# Design review: a minibinder against a Piscirickettsiaceae thioredoxin domain

This site asks a binder to cover a nonpolar patch of tryptophan, cysteine and prolines while accommodating the basic side chains and exposed backbone around it. The target is a thioredoxin domain-containing protein from Piscirickettsiaceae, and the binder has 80 residues. All structures and binding effects here are computed estimates that await experimental confirmation.

Target: MTPSQAQETPEITFIDLDGKSSKLSDYRGKWVVVNLWATWCPPCLKEIPDLVMFHEDHAKKDAIVIGVNYEDIDPQKVKNFAESQLVNYPIVRFEGKVDGRTTPFGKLQGLPTTYMITPEGKIVAARTGMVDGKMLEDFINNYQ

Starting binder: MKVYTFEEMEKAIDKVFEEAEREVEKRGEPYIELIEVRFKDGEVKKVYVIFYKDEDGEFDAFYAGAESEEEAKESYKEIR

Computed backbone of the complex, before any changes:
Amino acid sequence: MTPSQAQETPEITFIDLDGKSSKLSDYRGKWVVVNLWATWCPPCLKEIPDLVMFHEDHAKKDAIVIGVNYEDIDPQKVKNFAESQLVNYPIVRFEGKVDGRTTPFGKLQGLPTTYMITPEGKIVAARTGMVDGKMLEDFINNYQ
Amino acid sequence: MKVYTFEEMEKAIDKVFEEAEREVEKRGEPYIELIEVRFKDGEVKKVYVIFYKDEDGEFDAFYAGAESEEEAKESYKEIR
């Protein structure tokens, strides 16, 4: 029985918009809200203010937001977009090219998609559709 | 089909979504909008957005990753 309980979340590598790599495991000890988005996605744009506020309120204590840009456009365009939206959280990409259908976490149903990752690195929730700060806080506060 | 430059969308995003929420309430059911976003560099994206009420009765939306209205309807069924 012991070997079946030893599964862990696969190591995920992020590449920031300057080409610098980081890992999901770098964020152990905090909740990680992984938000998949694209510059041309209207509901992704609609939720950005709530994500910014959540990150501002939580990043120095218990939770961070990571915005994963799910498109293959020039990284400088993504930087310009994030600046125009006053994004305050890391913007990164997964390794490799997007296929519009998958992520390292599984099948992609649409955008935005948000994954909730525990301080121990386990994926415990996913949502296709928009989130807000109350939804994120309630999930974390009620998680047992 | 509704058409926006990115700047127009950014400026009007709250109004766009307020109108969509009223339309969902008026219809009493989900609906799909084809939205065209035009960027300054000449790039154009056409996206199907699904507007609906989630399981708690709250307004929600997502981009379906679809190339037709029928494909977008299937995406909505999969998350419901």

Each design is compared with its parent, the best design so far. Residues belong to the binder unless marked as the target's.

## The proline patch and its basic rim

I35->K edits a strand 2 residue that rests on target P42. The change is predicted to hurt binding badly. The lysine finds no steady partner, and E78 loses its salt bridge to target K107. A charge is probably costly in these nonpolar surroundings.

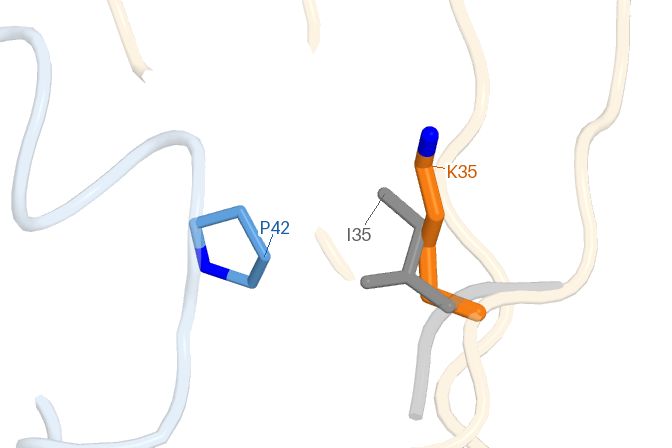
I35->K beside target P42, with the old side chain gray, the new one orange and target residues blue. The close-ups each come from a single predicted structure, whose polar contacts are dashed; the text goes by what most predictions agree on, which may be fewer bonds.

V49->F enlarges a strand 3 residue lying against target P42 and P43. The predicted effect is strongly unfavorable. The ring adds target C41 and M9 reaches target W40, but I35 and V47 both lose target P42, suggesting that the extra bulk displaces its neighbors.

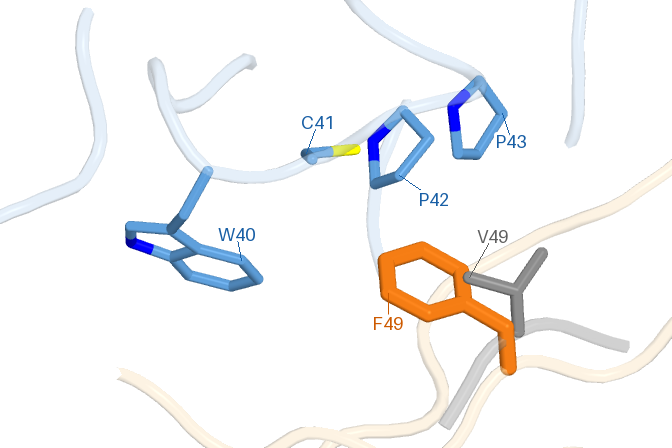
V49->F with target W40, C41, P42 and P43.

I13->T + E71->D alters a helix 1 residue touching target P42, L45 and K46, and a helix 2 residue without steady contact. All told, the variant is predicted to bind much more weakly. T13 keeps only target K46, while D71 stays unengaged. Lost nonpolar packing at 13 is the likelier cause, though it is not isolated.

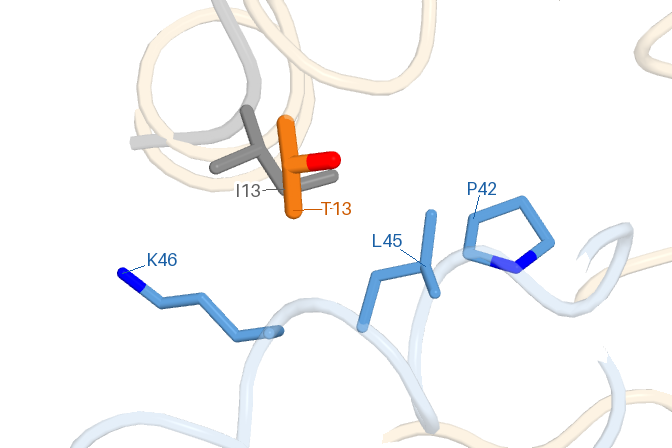
I13->T with target P42, L45 and K46.

I13->K + D60->N + A61->Y changes the same isoleucine and two strand 4 residues. D60 pairs with target R127, touches target G129 and hydrogen-bonds to the target M130 backbone; A61 grazes target P43, P112, G129 and M130. Introducing these edits is expected to lower binding sharply. No reliable pose emerges, leaving buried charge, a lost salt bridge and crowding all possible.

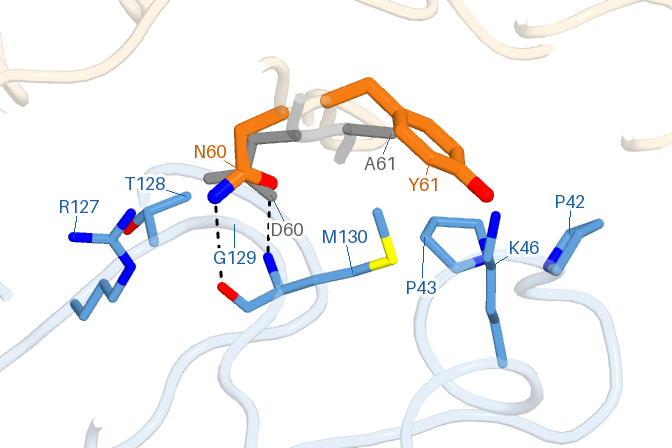
D60->N + A61->Y near target P43, R127, G129 and M130.

E55->Q neutralizes a loop residue that brushes target R127. Here the edit lowers predicted binding. Q55 has no steady contact, and the bridge from E78 to target K107 disappears. The acid may supply useful attraction even at a distance.

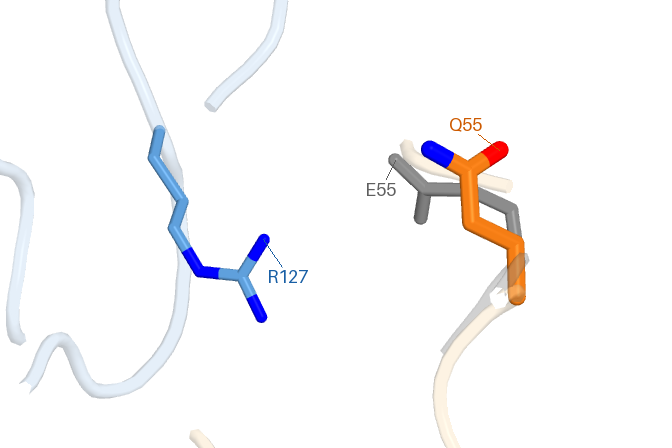
E55->Q beside target R127.

F6->W + F17->L + S75->Y spans both helices. F6 rests on target F81, F17 covers target P42, P43, K46 and M130, and S75 grazes target Q109. The change is predicted to hurt binding greatly. W6 adds target T39, Y75 stays marginal and L17 keeps only target K46. F59 picks up target M130, but I35 and V47 lose target P42. Uncovering the prolines plausibly outweighs the gains.

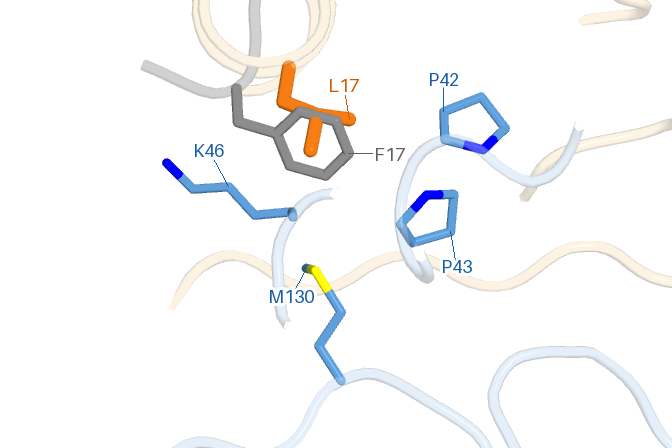
F17->L with target P42, P43, K46 and M130.

I35->Y + E78->R replaces a contact with target P42 and helix 2's salt bridge to target K107. The predicted effect is favorable, and this design becomes the parent. Y35 only grazes target P42, R78 hydrogen-bonds to target Q109, and F6 gains target T39. The new hydrogen bond may help, and uncharged tyrosine may fit where lysine does not, but neither edit can take sole credit.

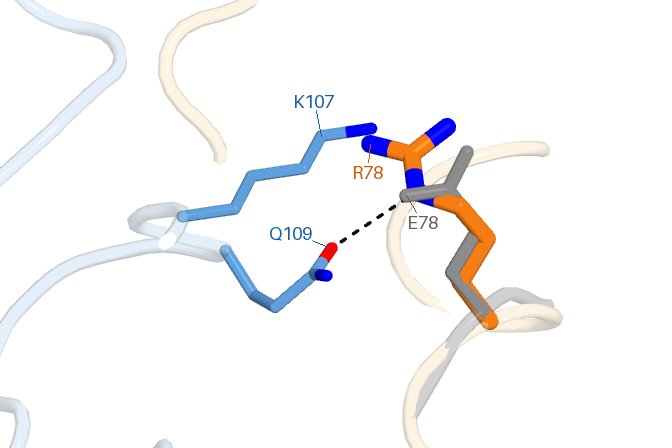
E78->R with target K107 and Q109.

## Helix 1 and position 63

F6->R + M9->R puts charges where F6 touches target T39 and F81, and M9 touches target P42. All told, the variant binds far more weakly in the prediction. R6 disengages, R9 merely brushes target L45 and F81, and I13 loses target L45, although V37 gains target W40. This helix face appears to need nonpolar side chains.

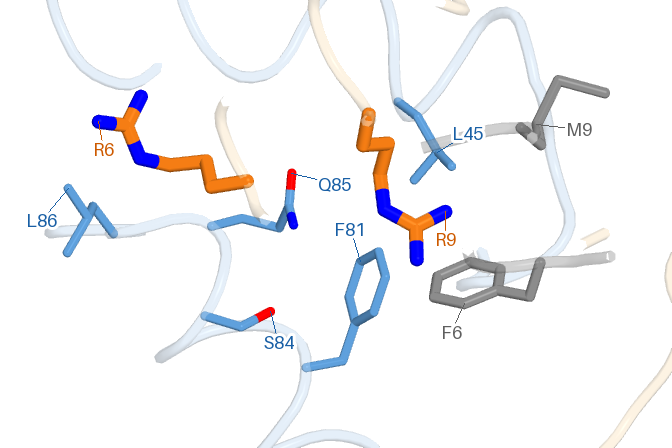
F6->R + M9->R near target L45, F81 and Q85, with the parent laid onto the new pose.

I13->E + D54->E + Y63->M changes the isoleucine on target P42, L45 and K46, an acid paired with target R127, and a strand 4 tyrosine on target W40 and L111. Introducing them is expected to lower binding steeply. E13 loses target P42, E54 keeps its bridge, and M63 adds target C41 and P43 while retaining the backbone hydrogen bond to target L111. Some packing appears elsewhere, but links from E10 to target S84 and E55 to target R127 break. Charge at 13 is a plausible culprit.

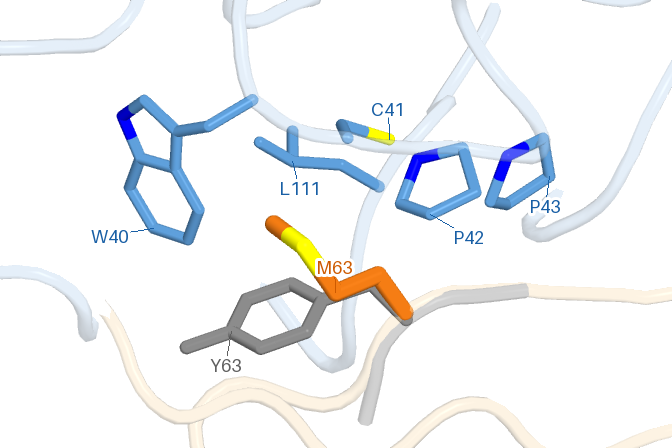
Y63->M with target W40, C41, P43 and L111.

M9->F + F17->R replaces two residues on target P42, with F17 also covering target P43, K46 and M130. Here the pair greatly lowers predicted binding. The binder has no dependable placement, so contacts cannot distinguish crowding at 9 from charge at 17.

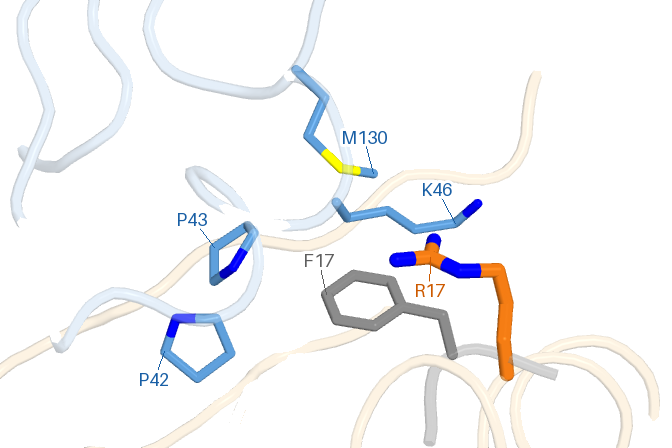
F17->R laid onto the parent's pose, near target P42, P43, K46 and M130.

E10->K reverses the charge of a residue that hydrogen-bonds to target S84 and Q85. The change is predicted to hurt binding. K10 lies against target F81 and makes neither bond, probably because its side chain cannot accept hydrogen bonds as glutamate does.

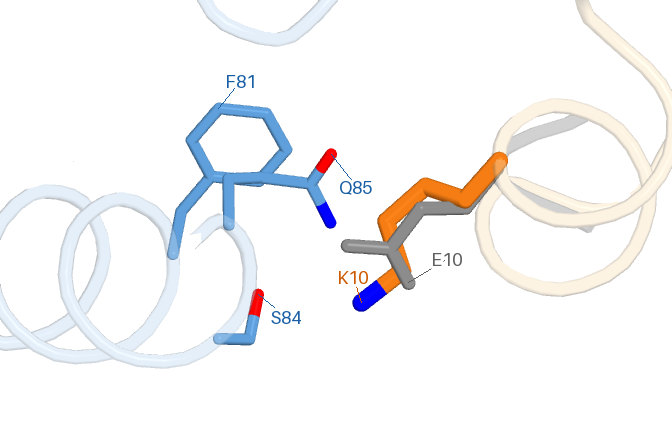
E10->K with target F81, S84 and Q85.

F17->Q + Y63->M removes one ring from the target's prolines and another from target W40 and L111. The computed effect is strongly unfavorable. No trustworthy pose results. Losing nonpolar cover at 17 would fit the other designs that replace F17, although each carries additional edits.

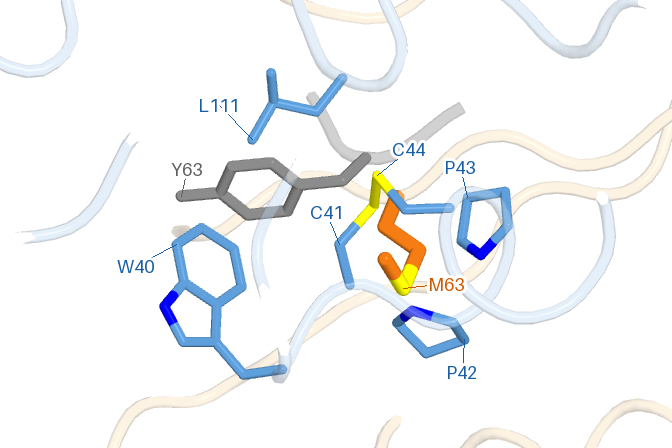
Y63->M laid onto the parent's pose, near target W40, C41, P43 and L111.

Y63->L alone replaces the tyrosine on target W40 and L111. All told, the variant is predicted to bind more strongly, and it becomes the parent. L63 contacts target W40, C41 and P43 and keeps the backbone bond to target L111, while F6 loses target T39. A compact, branched side chain seems to fit better beside the cysteine.

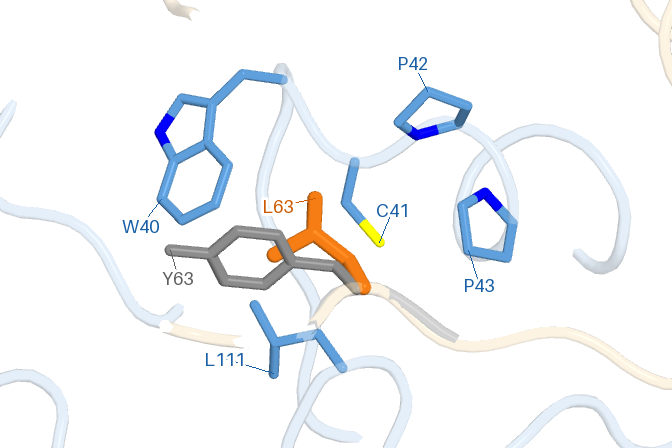
Y63->L with target W40, C41, P43 and L111.

## Strand 4 and the two helices

M9->L + K46->R + S75->I edits the methionine on target P42, the binder's own unengaged K46 in strand 3, and the serine grazing target Q109. Introducing them is expected to raise binding, and all three carry forward. L9 adds target L45, I75 settles against target Q109, and R46 stays unengaged. G65 gains a backbone hydrogen bond with target Q109 and E10 reaches target F81, while V47 loses target P42. Closer packing at 9, 75 or both may explain the gain.

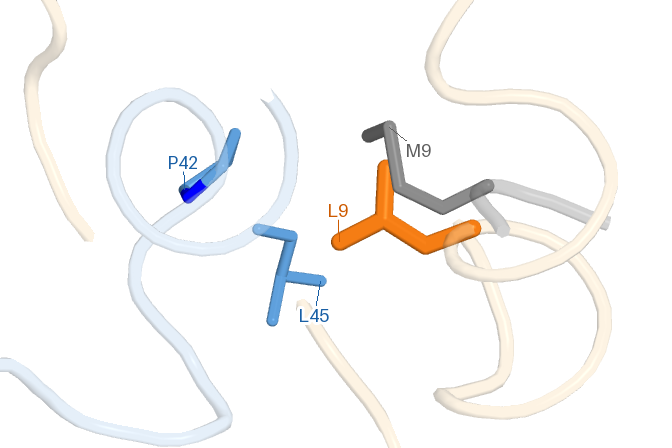
M9->L with target P42 and L45.

A61->W + F62->N changes the alanine skimming target P43, P112, G129 and M130, and the ring on target T128. Here the pair lowers predicted binding severely. The pose is too uncertain to assign contacts. Tryptophan may not fit so close to the target, and asparagine gives up nonpolar surface.

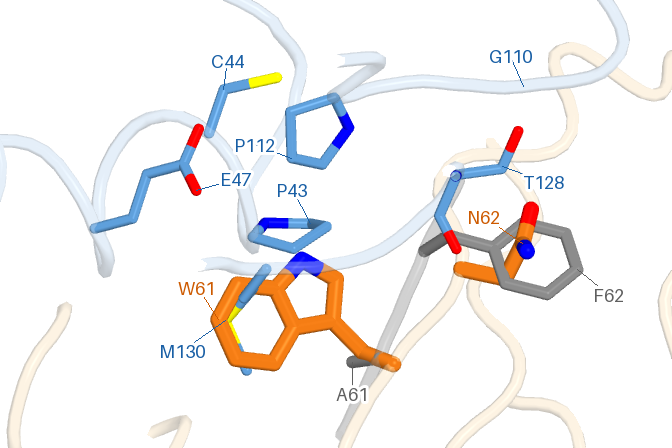
A61->W + F62->N laid onto the parent's pose, near target P43, P112, T128 and M130.

G65->M + I75->Y edits two partners of target Q109: the backbone-bonded loop glycine and the helix 2 isoleucine. The change is predicted to hurt binding badly. The binder docks differently, with M65 backbone-bonded to target W40 and touching target W40, C41, P42 and L45, and Y75 also on target W40. The added bulk probably disfavors the parent's arrangement.

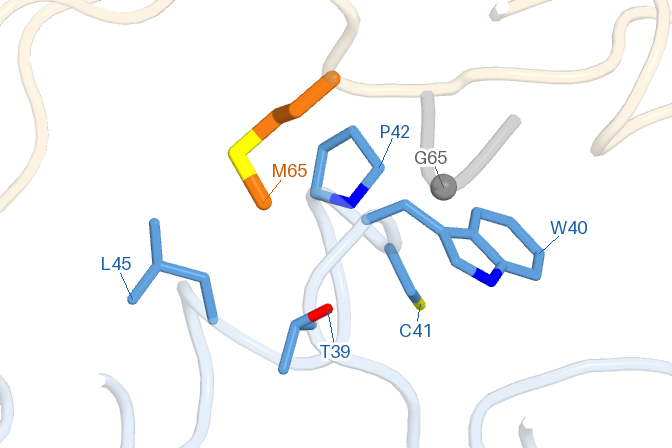
G65->M near target W40, C41, P42 and L45, with the parent laid onto the new pose.

F6->M + L63->Y replaces the ring on target T39 and F81 and the leucine now on target W40, C41 and L111. The predicted effect is roughly neutral, and the parent stays. M6 and V37 gain target W40, Y63 loses target C41, and E10 loses its bond to target S84 and its packing against target Q85. Gains and losses may cancel.

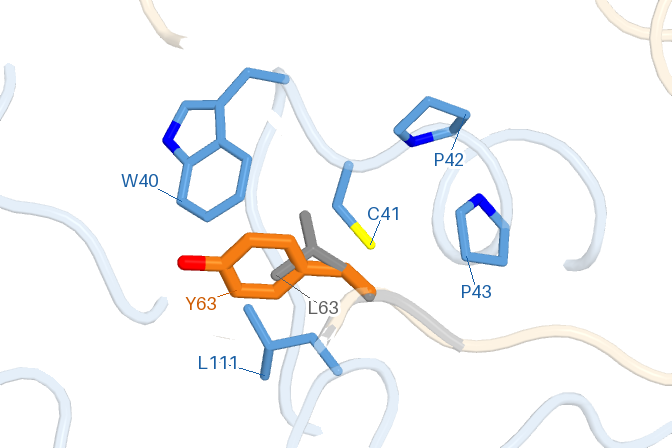
L63->Y with target W40, C41, P43 and L111.

F6->E + E33->F + L63->F changes those same two contact residues and an unengaged strand 2 glutamate. All told, the variant is predicted to bind far more weakly. Neither E6 nor F33 holds a contact, and F63 loses target C41. A61 gains target P43, but L9 and E10 lose some packing, and D41 loses its bridge to target K77. Charge at 6 is again a suspect, though not isolated.

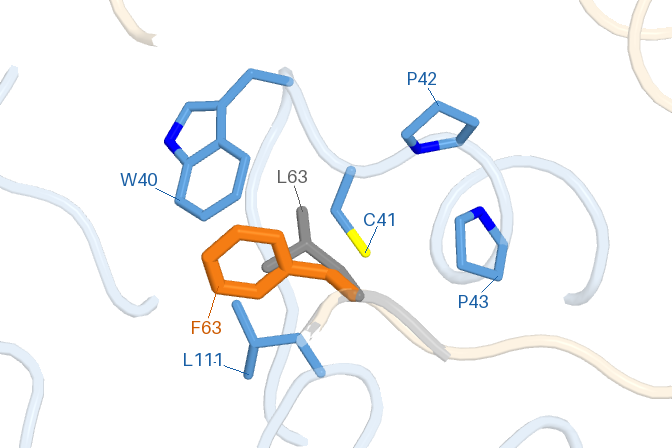
L63->F with target W40, C41, P43 and L111.

## The whole interface

The best design carries M9->L + I35->Y + K46->R + Y63->L + S75->I + E78->R. It is predicted to bind far better than the starting binder, with a confidently modelled interface.

Final binder: MKVYTFEELEKAIDKVFEEAEREVEKRGEPYIELYEVRFKDGEVKRVYVIFYKDEDGEFDAFLAGAESEEEAKEIYKRIR

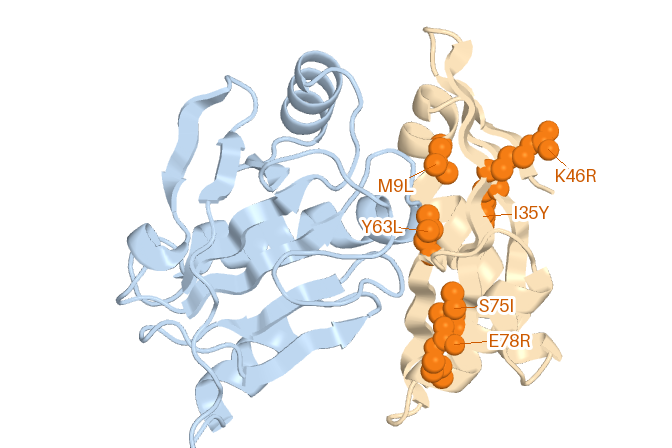
The final complex, with the target pale blue, the binder pale orange and side chains that differ from the start as orange spheres.

The predictions favor close nonpolar cover of target P42 and its neighbors by L9, I13, F17 and a small V49, with an uncharged residue at 35. Position 6 suits phenylalanine, or perhaps methionine, against target F81. F39, K45, V47 and L63 surround target W40, and leucine at 63 is the only predicted gain traced to a single edit.

Around that core, they favor backbone hydrogen bonds from 63 and G65 to target L111 and Q109 respectively, with I75, R78 and I79 also engaging that glutamine and F62 resting on target T128. Acids suit the rim: E10 at target S84 and Q85, D14 at target K46, D41 at target K77, and D54, E55 and D60 near target R127.

The predictions argue against lysine at 10 or 35, phenylalanine at 49 and neutralizing E55. On the less direct evidence of combined edits, they also disfavor charge at 6, 9 or 13, replacing I13 or F17, and bulky side chains at 61 or 65.